Side-chain changes in a nanobody directed at a KTSC domain

The target is a KTSC domain-containing protein from Flavobacteriales, and the sequence used may represent just one domain of it.

Target sequence: MNKEKFISKIQSGQACHYIYDENEQNENTGIVKVWLYNDEIILTWEECPKGLQYDESSYSKDEVHNFSSFEELDNFFNDNSIFYINFKS

The site consists largely of β-strands, edged by loops and a helical segment. It presents aromatic and aliphatic side chains alongside several acidic ones. The binder is a 113-residue nanobody, and both chains are numbered sequentially, without an antibody numbering scheme.

Starting nanobody: QVQLVESGGGLVQPGRSLRLSCAASGYTLSLHPSAWYRQAPGKQRELVASIADRRYIKYADSVKGRFTISRDNGKNTVYLQMNSLKPEDTAVYYCNVNGNEYWGQGTQVTVSS

Structure prediction before any mutation:
Amino acid sequence: MNKEKFISKIQSGQACHYIYDENEQNENTGIVKVWLYNDEIILTWEECPKGLQYDESSYSKDEVHNFSSFEELDNFFNDNSIFYINFKS
Amino acid sequence: QVQLVESGGGLVQPGRSLRLSCAASGYTLSLHPSAWYRQAPGKQRELVASIADRRYIKYADSVKGRFTISRDNGKNTVYLQMNSLKPEDTAVYYCNVNGNEYWGQGTQVTVSS
């Protein structure tokens, strides 16, 4: 989705997510989730072997990030090559 | 089609336990926040518990320490474990997903001696 739609979704109390595969040969999958909690923007970023998404002990990446503004979130996206166009709600 | 089906309600004595389940189809629960709401006759619907992620769980003060929300992503199901039930817990309990977007039909819980 575009940035404006992304922000509108989060502000309305919905979550947005981005699911990706690192590559077919490595068989890892990742998910970035974003939502609003107690006026903070929460981002979780998880990676695991494909098919093991429901086994948290398999996670090779398991991060939580908090932001006080969409500007801070935007900076995080830029620093990590995360793009709004890849998000769904 | 998205469907949320609550189950596990019933009539129980005070101090007993019940476990509510909300099974989802056509929707992946782990992608979005899930919640349990309740509504007693003549009262407004109130938040009981919510889970956005295993680390982001919220409870109403009236149920804190007695109720536990959990989610089984493999079964695409969210649960509400209700311990030490009191008559004031009597209500219809509703499953909710992704803010106010999707609602279940509700399940009746009655706590009476």

All structures and outcomes described here are computed predictions that have not been verified by experiment.

In the starting complex, the binder's CDR1 lies against target A15, H17, K33 and S89. In CDR2, binder A52 and D53 rest on target W35, Y56 meets a hydrophobic patch, and R54 and R55 form salt bridges with target carboxylates. CDR3 reaches target Q14 and A15. Each design is made from, and compared with, the best so far, called the reference. Changes always refer to binder residues.

Binding after P33→D/Y56→W is predicted to be weaker. In the reference, P33 of CDR1 touches target A15, while Y56 of CDR2 nestles against target W35, Y37, I42 and V64. The design has no reliable modelled placement. Either a charge near a nonpolar contact or an oversized ring could be responsible.

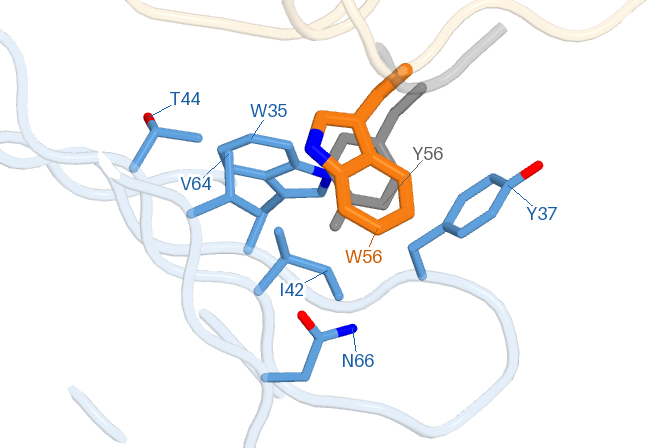
Y56→W beside target W35, Y37, I42 and V64, with the old side chain in gray, the new one in orange and target residues in blue. In every panel, a dashed line is a polar contact in that particular model; the text follows the consensus of the predictions, so the two can differ.

G99→S yields a binder predicted to grip the target about as firmly as the reference. This CDR3 glycine only grazes target G13. Serine rests against that residue and hydrogen-bonds to the backbone of target S12, but these peripheral contacts seem to add little, and glycine stays.

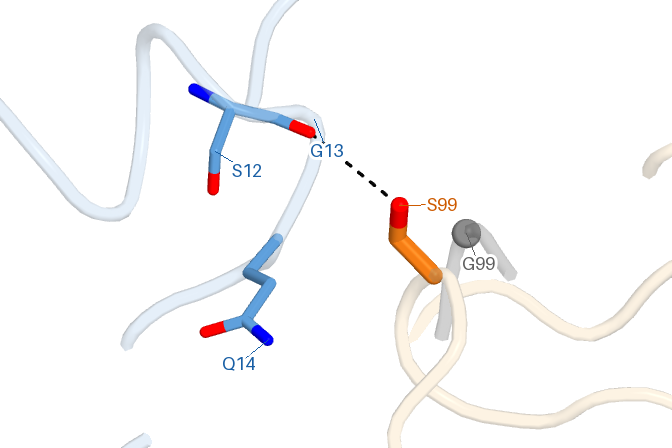
G99→S with target S12, G13 and Q14.

Relative to the reference, P33→G seems in the model to leave complex formation essentially unaffected. Binder positions 32 and 33 both lose contact with target A15, while binder D53 gains a salt bridge to target K33. The two effects may offset each other, and proline is retained.

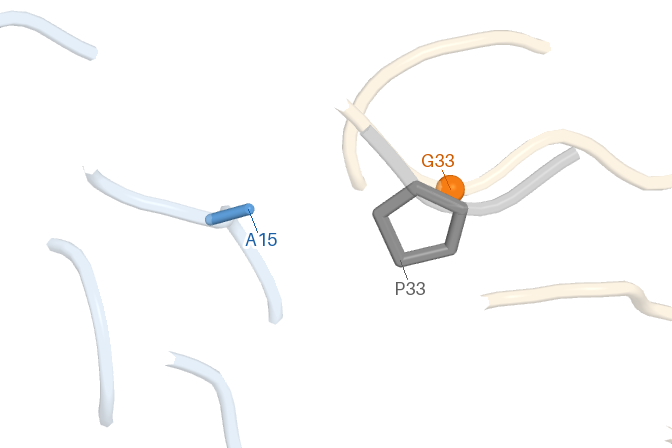
P33→G next to target A15.

One would expect the S30→T/Y56→D design to bind more weakly than the reference. S30, in CDR1, makes a backbone hydrogen bond to target K33, which threonine could in principle keep. Aspartate, however, would put a charge where a ring covers hydrophobic surface. This is a plausible cause, though the model finds no dependable arrangement in which to check it.

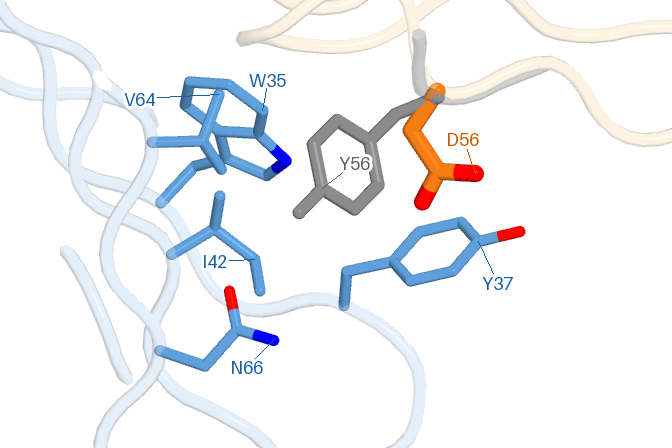
Y56→D, laid onto the reference pose, with target W35, Y37, I42 and V64.

Predicted binding after Y56→S/G99→Y is weaker, and the binder's position becomes uncertain. Serine is too small to cover the four target residues that Y56 contacts, while tyrosine adds considerable bulk near target G13. Their contributions cannot be separated.

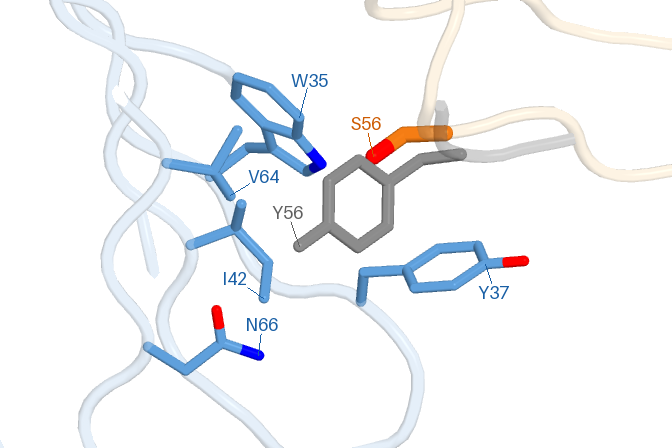
Y56→S facing target W35, Y37, I42 and V64.

L31→V/K58→S gives a binder expected to hold the target about as firmly as the reference. In CDR1, valine keeps leucine's contact with target H17 and adds one with target I31. In CDR2, serine gives up lysine's hydrogen bond to target N38 and only brushes target Y37. A small gain may balance a small loss, and neither change is kept.

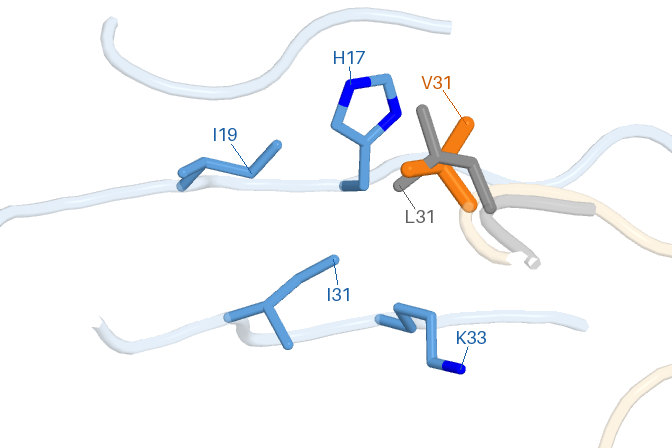
L31→V among target H17, I19, I31 and K33.

Compared with the reference, L31→I/R54→G appears to disfavor the modelled complex, for which no convincing arrangement emerges. Isoleucine preserves the nonpolar character next to target H17. Glycine removes the CDR2 arginine that lies against target E56 and forms salt bridges with E56 and D62. That loss is the likelier cause, although it is not tested alone.

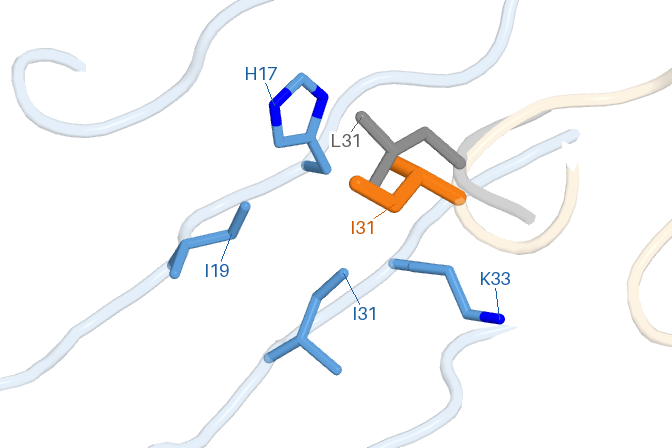
L31→I near target H17, I19, I31 and K33.

The D53→Q/R54→N design would be expected to bind less tightly than the reference. D53 touches target W35 but sits close to the like charge of target E46, so a neutral replacement might relieve repulsion. Asparagine, though, cannot reproduce the salt bridges of R54. With no trustworthy placement of the binder, the inference is only that any relief fails to cover the cost.

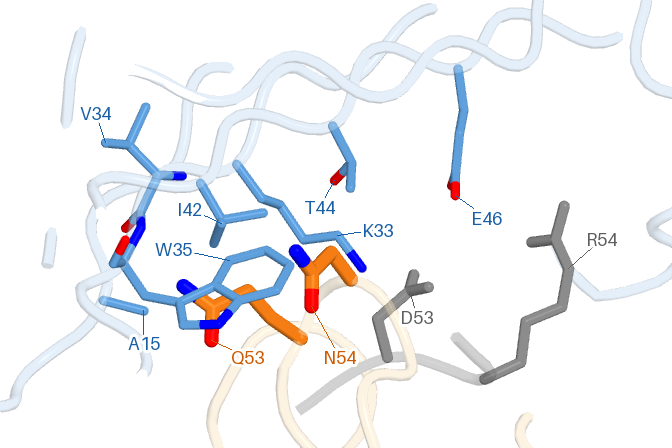
D53→Q/R54→N, laid onto the reference pose, with target K33, W35, T44 and E46.

Binding after S30→T is computed to be about the same. The hydrogen bond to target K33 persists, as expected of a backbone interaction, and the extra methyl group finds no new partner. Serine stays, but this result points to Y56→D as the damaging change in the earlier pair.

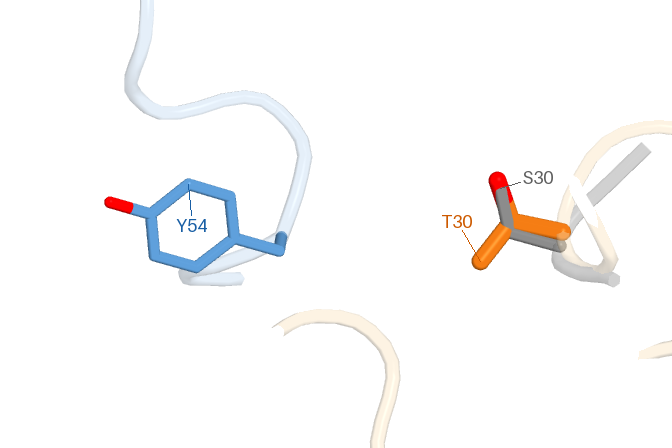
S30→T near target Y54.

N98→R yields a binder whose predicted grip roughly matches that of the reference. The CDR3 asparagine lies against target Q14 and hydrogen-bonds to the backbone of A15. Arginine instead bonds to target Q14 and S89, but approaches the positive charge of target K9. Repulsion may cancel the benefit of the new bonds, and the change is not adopted.

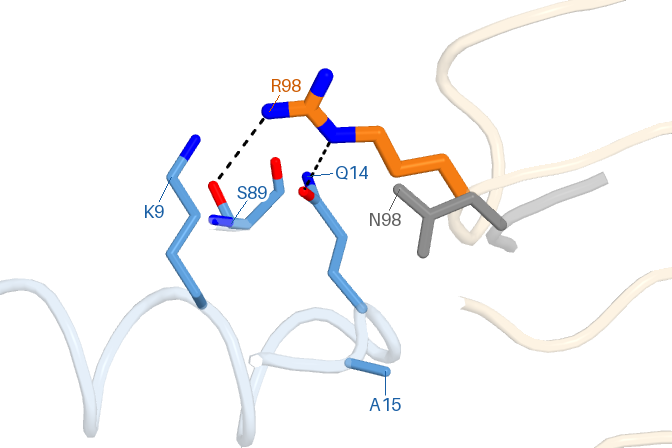
N98→R with target K9, Q14, A15 and S89.

Relative to the reference, D53→S/Y56→R is predicted to disfavor complex formation. Serine removes the charge near target E46, while arginine replaces the ring on the W35 patch with a flexible, charged chain. No reliable structure results, but the outcome is consistent with that patch preferring a nonpolar ring.

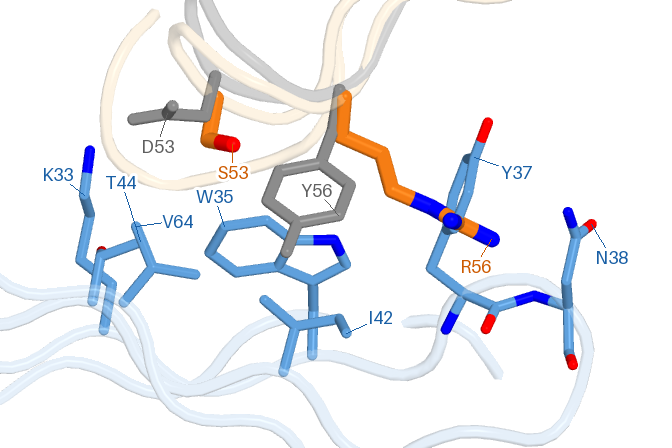
D53→S/Y56→R, laid onto the reference pose, with target K33, W35, Y37, I42 and V64.

One would expect the S30→M design to bind more tightly than the reference. Methionine keeps the backbone bond to target K33 and extends to the ring of target Y54, which neither serine nor threonine engages. This added nonpolar contact probably explains the gain. The design becomes the reference, and in it binder L31 touches target I19 and I31 as well as H17.

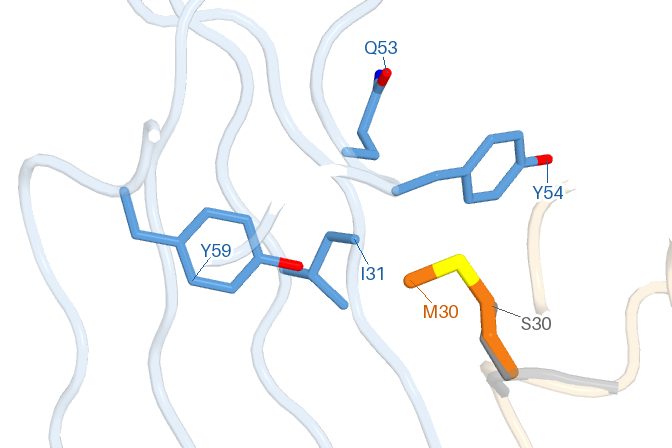
S30→M with target I31, Q53, Y54 and Y59.

Binding after L31→N/R54→Y is predicted to be weaker, with no well-defined complex. Asparagine brings a polar amide to leucine's largely hydrophobic surroundings, and tyrosine cannot form salt bridges with target E56 and D62. Either change could account for the loss.

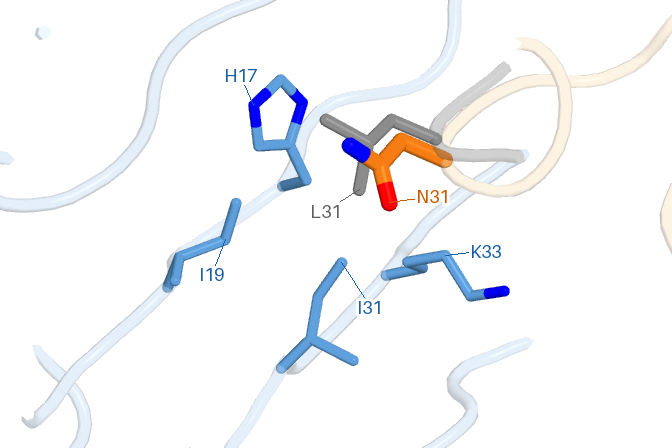
L31→N beside target H17, I19, I31 and K33.

L31→K/G99→S produces a binder expected to grip less firmly than the reference. Lysine still lies along target H17 and I19 but loses target I31. Serine touches target Q14, and binder Y56 gains a hydrogen bond to target N66. Because G99→S alone made little difference on the earlier reference, the likely liability is lysine, whose charge suits the isoleucines poorly.

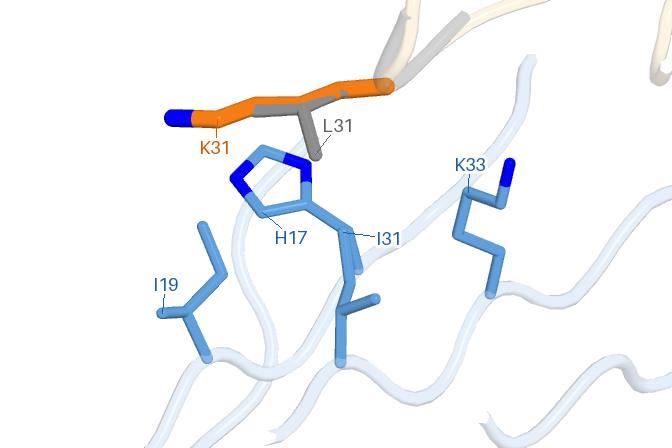
L31→K against target H17, I19, I31 and K33.

In the model, A52→I/Y56→R strongly disfavors complex formation relative to the reference, and the binder cannot be placed with confidence. A52 sits directly on target W35, where a branched side chain may not fit, and arginine again removes the ring from the same patch. The loss is larger than with D53→S/Y56→R, which hints at crowding, although the references and accompanying changes differ.

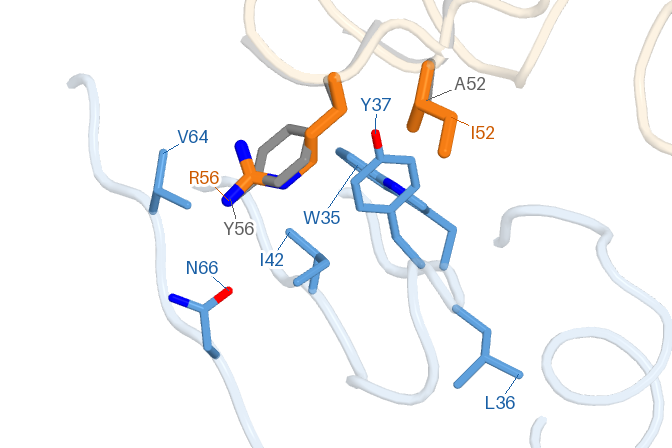
A52→I/Y56→R around target W35, Y37, I42 and V64.

The L31→Y/H32→A design would be expected to bind far more tightly than the reference. Tyrosine contacts the same target residues as leucine, H17, I19 and I31. Alanine gives up histidine's contact with target S89 and merely skims A15, while binder P33 shifts from target A15 to W35. A broader ring and a smaller neighbor may let CDR1 seat better, but the contacts do not fully explain so large a gain or assign it to either change. Both pass into the new reference.

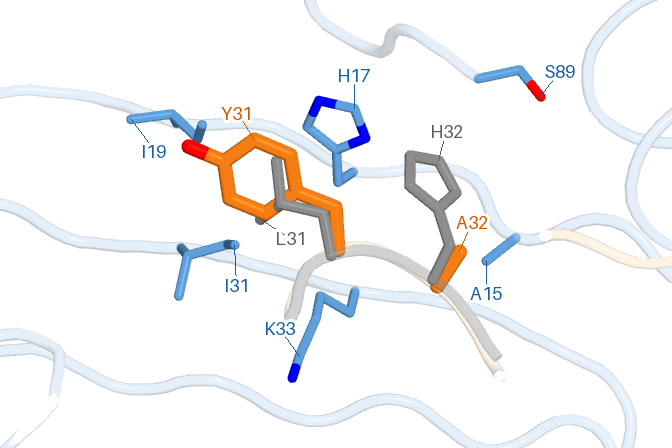
L31→Y/H32→A with target A15, H17, I19, I31 and S89.

Predicted binding after M30→Y/Y56→F is stronger. Y30 keeps the backbone bond to target K33 and the contact with Y54, and adds packing against target I31 and hydrogen bonds to target E46 and Y59. F56 covers the same four target residues as tyrosine, so the hydroxyl appears dispensable. The new contacts suggest that position 30 supplies the gain, though neither change is isolated. Both are kept.

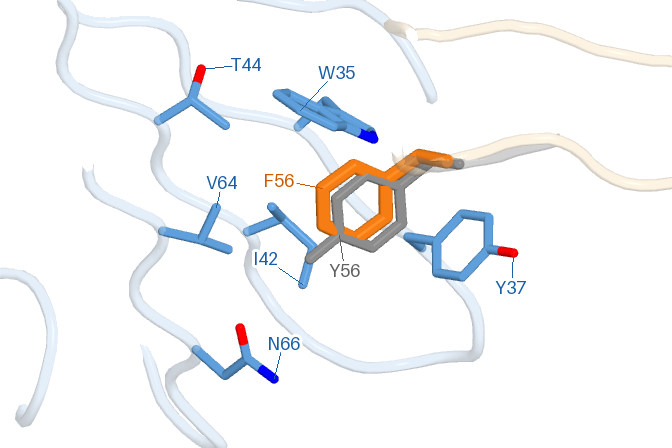
Y56→F against target W35, Y37, I42 and V64.

This last design is the best overall. It differs from the start by S30→Y/L31→Y/H32→A/Y56→F, has a confidently modelled interface and is predicted to bind far more strongly.

Final nanobody: QVQLVESGGGLVQPGRSLRLSCAASGYTLYYAPSAWYRQAPGKQRELVASIADRRFIKYADSVKGRFTISRDNGKNTVYLQMNSLKPEDTAVYYCNVNGNEYWGQGTQVTVSS

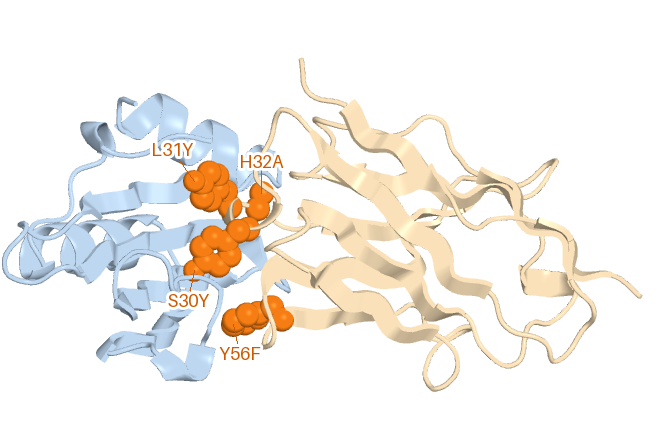
The final complex, with the target in pale blue, the binder in pale orange and side chains that differ from the start as orange spheres.

The predictions favor a binder that covers the target's hydrophobic patches with rings and meets its acidic residues with arginines. Binder position 30 benefits from a side chain long enough to reach target Y54, with tyrosine also offering hydrogen bonds to E46 and Y59. Position 31 suits a hydrophobic or aromatic residue over target H17, I19 and I31, and the best combination found is tyrosine with alanine at 32. In CDR2, the favored arrangement is alanine at 52 against target W35, phenylalanine or tyrosine at 56, and arginines at 54 and 55 facing target E46, E56 and D62, although R55 is never varied. The extra hydrogen bonds tried in CDR3 bring no evident predicted benefit.

The predictions argue against removing R54, placing asparagine or lysine at 31, adding bulk at 52, or putting a small, charged or oversized residue at 56. These cautions all come from paired changes, so they are less certain for any single position.